The target is a single-stranded DNA-binding protein from an unclassified Prevotella, possibly just one domain of it.

Target sequence: MELSDYFGSIDLTKLGQIIRLHPELVKTVNMKDGTQHKFLNVDINAKQQADQYGNVAYLKVACKKAEQKQGLNYYLCDLRLSQNQQQAASQPPQQAQAPASTSDDLPF

The starting design is a helical minibinder of 85 residues: PSEEELERLIRAAARAARSPAQARRIGRRFYRYLFEDLGMSEEEIDDALLALLEEIAHLGVMPHREADIMYEAVVEEEEEARRRN

The site has several parts. The binder's first two helices surround the target's tail at P107 and F108, while its third and fourth lie along the target's K47–Y53 and Q70–Y75 loops. All structures and effects described here come from computation, with no experimental measurement.

## Step 1: Positions 26, 30, 57 and 66

How do I26->F, F30->Y, A57->E and E66->L alter the interaction?

Prediction: It is diminished, and no reliable pose emerges. Binder I26 and F30 originally pack against target F108, A57's backbone hydrogen-bonds to target K47, and E66 hydrogen-bonds to target Y53. Larger rings may crowd F108, but the mutations can't be judged separately.

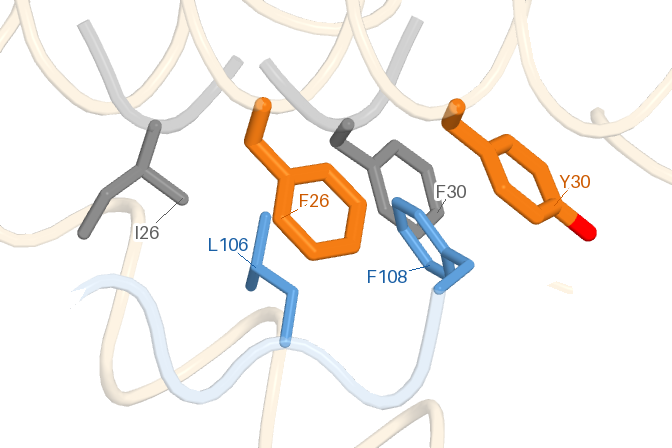
I26->F and F30->Y near target L106 and F108, with old side chains gray, new ones orange and target residues blue. These views use one predicted model apiece and draw its polar contacts as dashes; the text follows the consensus of the predictions, so the two can differ.

## Step 2: Mostly helix 3

How would affinity compare with R15->K, E43->Q, D47->L and L50->M?

Prediction: Lower, with the binding mode uncertain. Binder E43 and L50 start against target Q70 and N73, while R15 only grazes the tail. Leucine cannot reproduce binder D47's hydrogen bond to the target's G71 backbone, which may contribute.

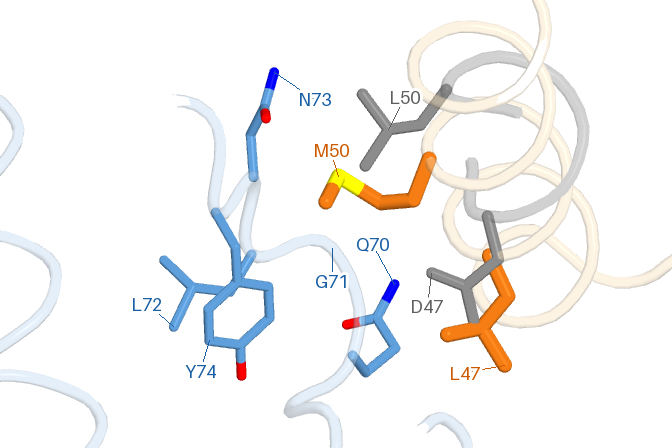
L50->M and D47->L overlaid on the earlier pose, beside target Q70–Y74.

## Step 3: Position 46

Is D46->L deleterious to binding?

Prediction: No, it is about neutral. The aspartate only brushes target Q70, and leucine finds no lasting contact. Binder D47 picks up a hydrogen bond to Q70. The mutation is not kept.

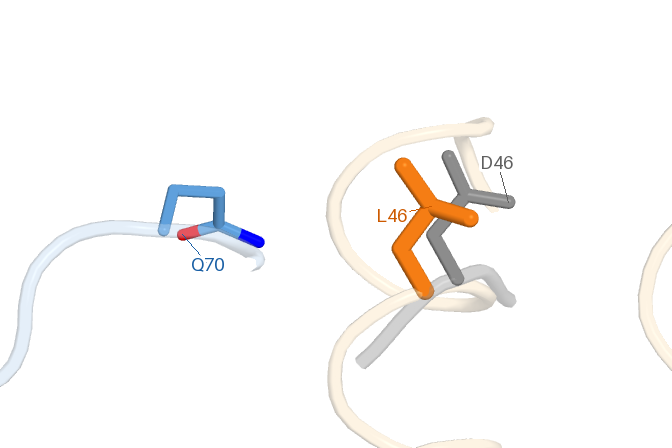
D46->L beside target Q70.

## Step 4: Helix 1 and beyond

Is the combination of A12->R, A16->M, E43->A and E66->D neutral?

Prediction: Yes, roughly. Both helix 1 alanines merely skim target L106. In their place, R12 hydrogen-bonds to the target's D105 backbone and M16 packs against target T102 and L106. Binder A43 still meets Q70, but the shorter D66 loses Y53. Gains and losses may cancel, and the starting sequence remains the working design.

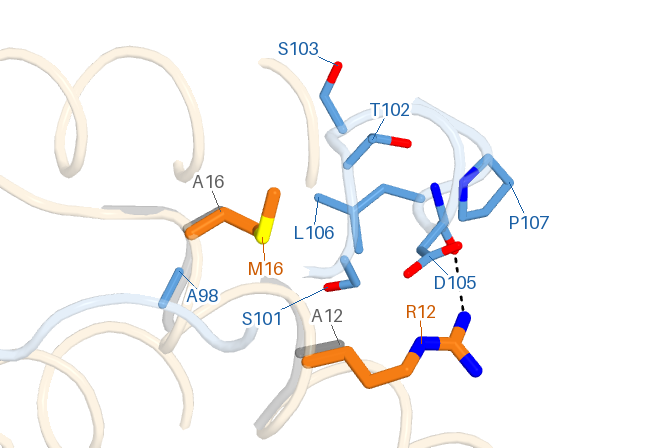
A16->M and A12->R along the target's tail, including T102, D105 and L106.

## Step 5: Position 66

What does E66->F do to the interaction?

Prediction: It weakens it, leaving no dependable pose. Phenylalanine cannot make the glutamate's hydrogen bond to target Y53, and in this design the ring apparently doesn't compensate.

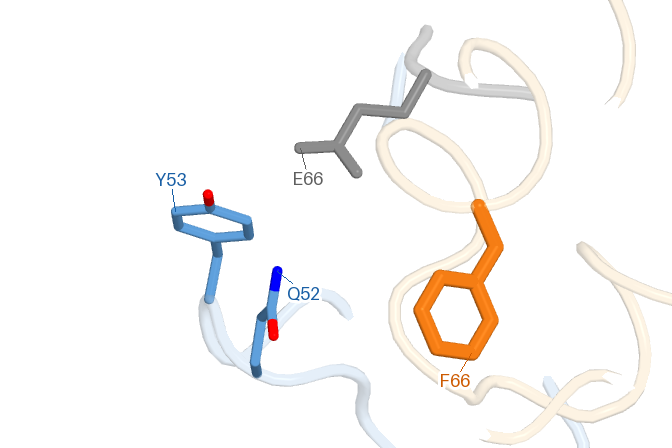
E66->F overlaid on the earlier pose, near target Q52 and Y53.

## Step 6: Positions 29, 60, 62 and 66

Where would R29->K, G60->Y, M62->V and E66->K leave affinity?

Prediction: Lower, without a well-defined complex. Binder R29 normally rests on target F108, and E66 bonds to target Y53. Binder G60 and M62 lightly touch target K47 and D51, so a tyrosine replacing glycine could crowd that loop.

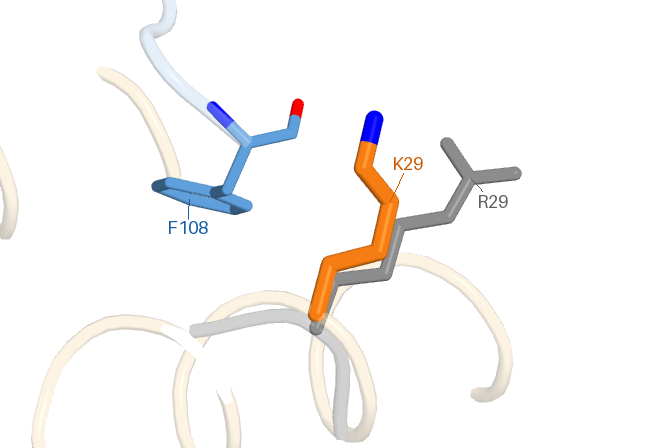
R29->K overlaid on the earlier pose, next to target F108.

## Step 7: Position 65

Does R65->H harm binding?

Prediction: Yes, and the pose becomes unreliable. Binder R65 hydrogen-bonds to target D78 through its backbone, which histidine could also do, so that contact doesn't explain the loss. Arginine's length or charge may matter.

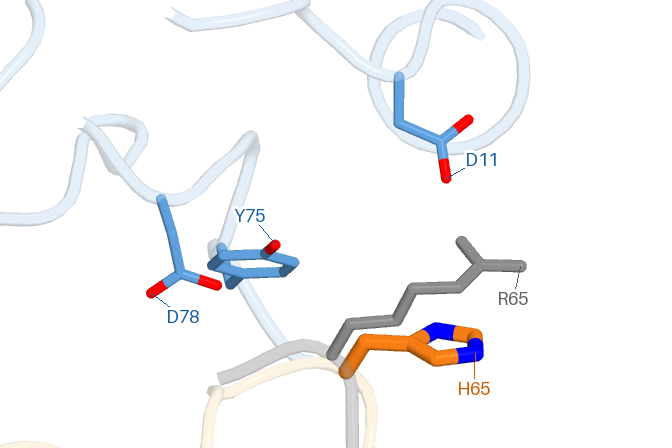
R65->H near target D11, Y75 and D78.

## Step 8: Positions 30, 54, 63 and 68

Are F30->N, E54->M, P63->S and D68->Y neutral together?

Prediction: No, they are detrimental, and no convincing pose is found. Polar residues replace binder F30, against target F108, and binder P63, against target D51 and Y53. Tyrosine replaces the carboxylate that hydrogen-bonds to target N73, which binder E54 also grazes. Any of these could be responsible.

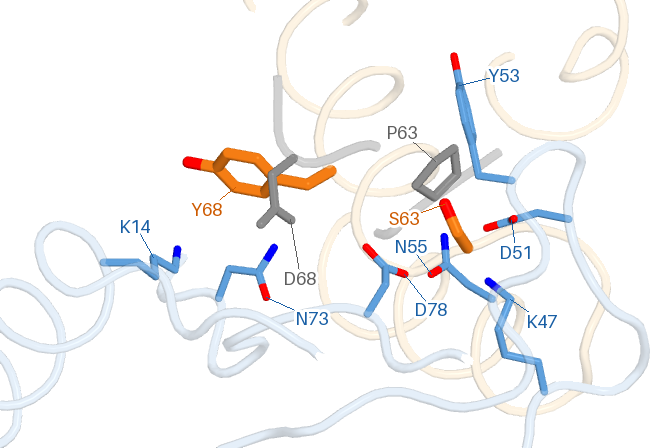
P63->S and D68->Y overlaid on the earlier pose, near target K14, D51, Y53 and N73.

## Step 9: Positions 18, 30, 51 and 59

How do R18->K, F30->M, A51->D and L59->Q affect the interaction?

Prediction: It is enhanced, and this becomes the working design. Binder D51 forms a salt bridge with target K65 where alanine had no stable contact, replacing the bridge from binder E7. M30 keeps the packing on target F108, plausibly because it is still hydrophobic. Position 18 trades faint tail contacts for a backbone hydrogen bond to target Y53, while Q59 sits more loosely on target Q48 than leucine did.

Elsewhere, binder R15 pairs with target D104, and binder D46 and H64 hydrogen-bond to target Q70 and K47. Binder E43 stops packing on Q70, and D47 loses its bond to G71. With so much rearranged, no single mutation earns the credit.

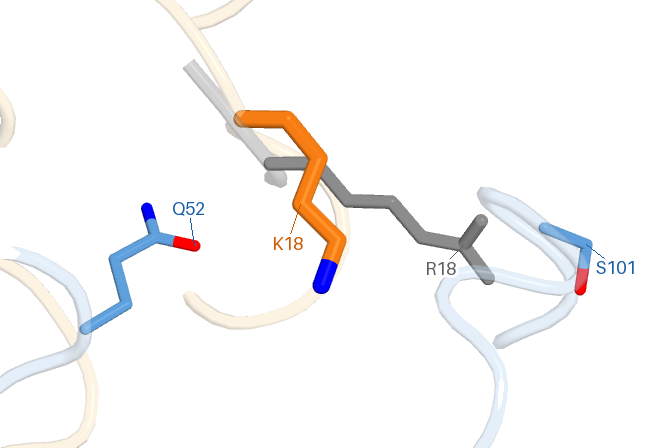
R18->K near target Q52 and S101, with the old binder overlaid on the new pose.

## Step 10: Mostly loops

What affinity would a version with K18->L, Q22->H, M62->E and P63->A have?

Prediction: Much lower, with no trustworthy pose. Binder K18's bond to target Y53 uses its backbone, and Q22 has no regular partner. More suggestively, alanine removes the proline ring that packs on target D51 and Y53, and binder E62 puts a negative charge near that same aspartate.

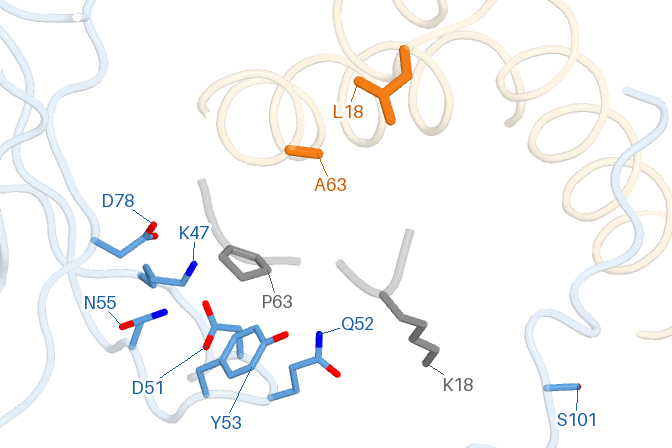
P63->A and K18->L overlaid on the earlier pose, near target D51, Y53 and S101.

## Step 11: Charged side chains

Are R15->F, E66->D, D68->E and E72->Q deleterious?

Prediction: Yes, strongly, and the pose is unresolved. In the working design, binder R15 pairs with target D104, and binder D68 and E72 both pair with target K14. D68 also contacts target N73 and Y75, while E66 now only brushes Y53. Removing two charges and lengthening D68 probably upsets this network.

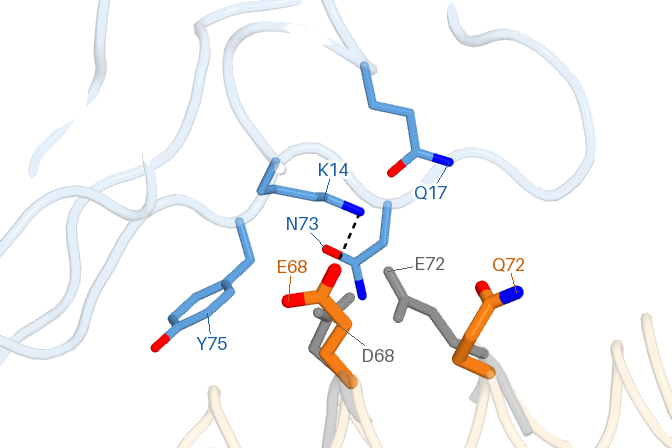
D68->E and E72->Q near target K14, Q17, N73 and Y75.

## Step 12: Position 29

Is R29->L a neutral change?

Prediction: No, it is highly detrimental, leaving the binder without a clear placement. Arginine packs against target F108, and hydrophobicity alone seems a poor substitute. Its long, positively charged side chain may suit both the aromatic ring and the nearby C-terminal carboxylate.

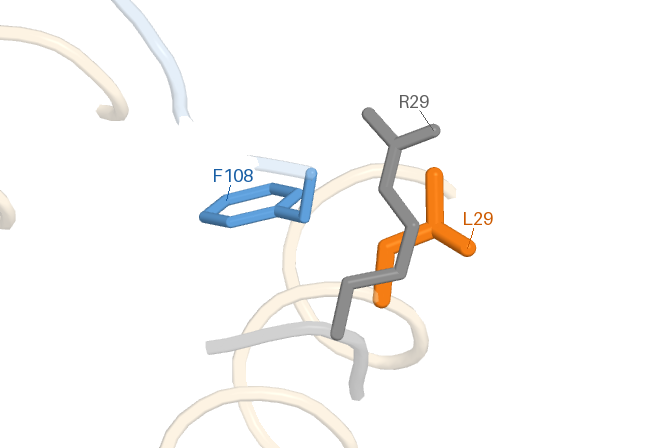
R29->L beside target F108.

## Step 13: Position 66 again

How does E66->F alter the current working design's interaction?

Prediction: It enhances it, and is carried forward. Phenylalanine packs on target Y53, which glutamate was hardly reaching. Binder D46 gains packing on target Q70, and binder Y71 and V75 engage target G71, though the R15 salt bridge and H64's hydrogen bond to K47 disappear.

In step 5, this mutation cost a hydrogen bond to Y53. Here that bond is already gone, which may explain the reversal.

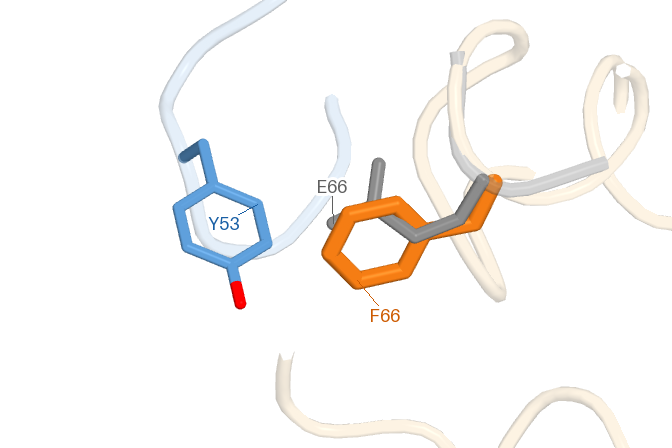
E66->F beside target Y53.

## Step 14: Positions 15, 57, 58 and 64

How would affinity compare after R15->H, A57->K, H58->Y and H64->Q?

Prediction: Far lower, with no credible pose. Binder R15 has no steady contact by now, but binder A57 and H58 hold target K47 and Q48, and binder H64 packs among target K47, Y58 and Y75. Losing that ring, or placing lysine beside K47, could be costly.

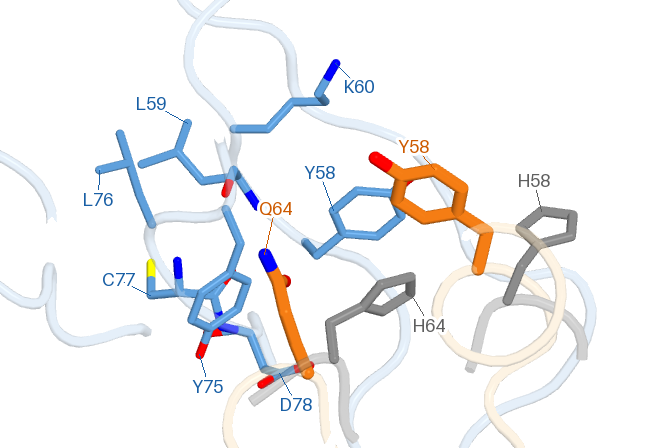
H58->Y and H64->Q overlaid on the earlier pose, near target Y58, K60, Y75 and D78.

## Step 15: Position 58

Is H58->N bad for binding?

Prediction: No, it is advantageous and joins the working design. Asparagine gives up histidine's packing on target Q48 but keeps the K47 contact and the backbone pairing with Q48. It adds a side-chain hydrogen bond to Q48's backbone and a backbone bond with target Q49. A small amide seems well suited to this exposed stretch of main chain.

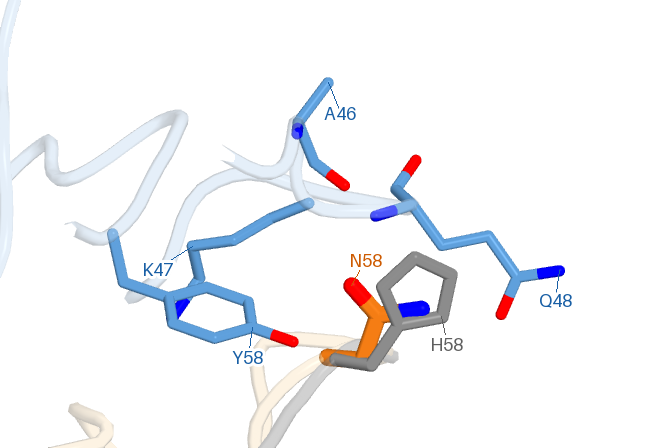
H58->N beside target A46, K47, Q48 and Y58.

## Step 16: Positions 13, 26, 50 and 62

Is the set A13->P, I26->T, L50->K and M62->Y neutral for binding?

Prediction: No, it is very detrimental, and the pose shifts. Binder K50 retains the N73 packing and adds hydrogen bonds to target Q68 and L72, while the backbones of binder Y62 and Q59 bond to target K47 and Q49. However, binder positions 9, 13, 16 and 26 all lose contact with the target's tail. Proline may distort helix 1, and threonine offers less hydrophobic surface than isoleucine. The new polar bonds apparently cannot make up for that.

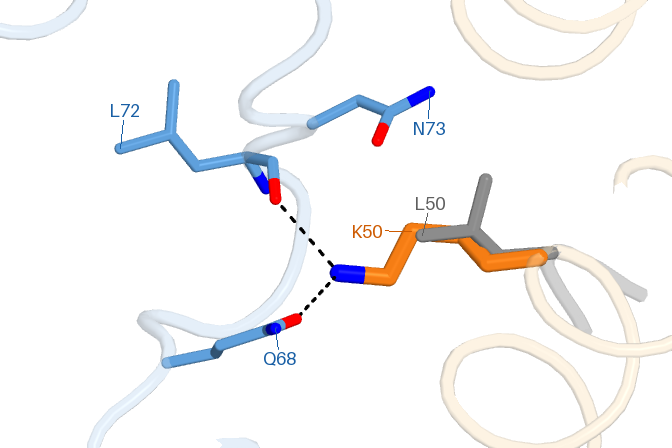
L50->K near target Q68, L72 and N73.

## What the target wants

The best design comes from step 15 and carries R18->K, F30->M, A51->D, H58->N, L59->Q and E66->F. It is predicted to bind far better than the start, in a confidently modelled pose.

Final sequence: PSEEELERLIRAAARAAKSPAQARRIGRRMYRYLFEDLGMSEEEIDDALLDLLEEIANQGVMPHRFADIMYEAVVEEEEEARRRN

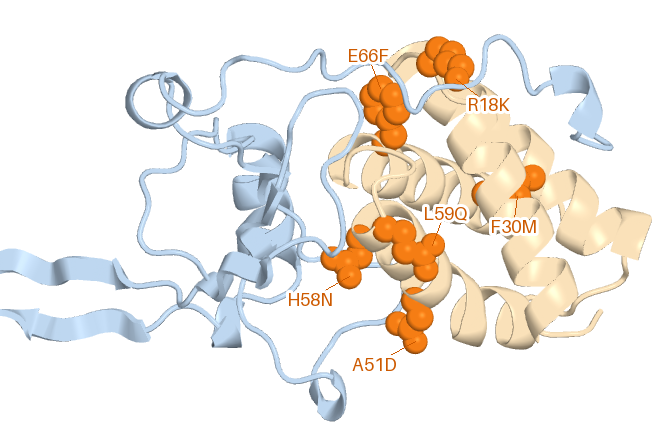
The final complex, with the target pale blue, the binder pale orange and side chains that differ from the start as orange spheres.

The predictions favor a largely hydrophobic cradle for the target's L106–F108 tail, built from binder L9, A16, I26, M30 and Y33, together with arginine at 29. Along the target's K47–Y53 loop, they favor a small amide at binder position 58, proline at 63 and histidine at 64. Phenylalanine at 66 suits target Y53, though it helps only in the later design.

Binder aspartates at 51 and 68 complement target K65 and K14, and binder D46, L50, Y71 and V75 cover the target's Q70–N73 loop. Binder R65, next to target Y75 and D78, is worth keeping.

The clearest things to avoid are leucine at 29 and histidine at 65, each unfavorable on its own. The combined mutations also suggest caution about making the cradle polar, putting proline in helix 1 or disturbing the acids around target K14.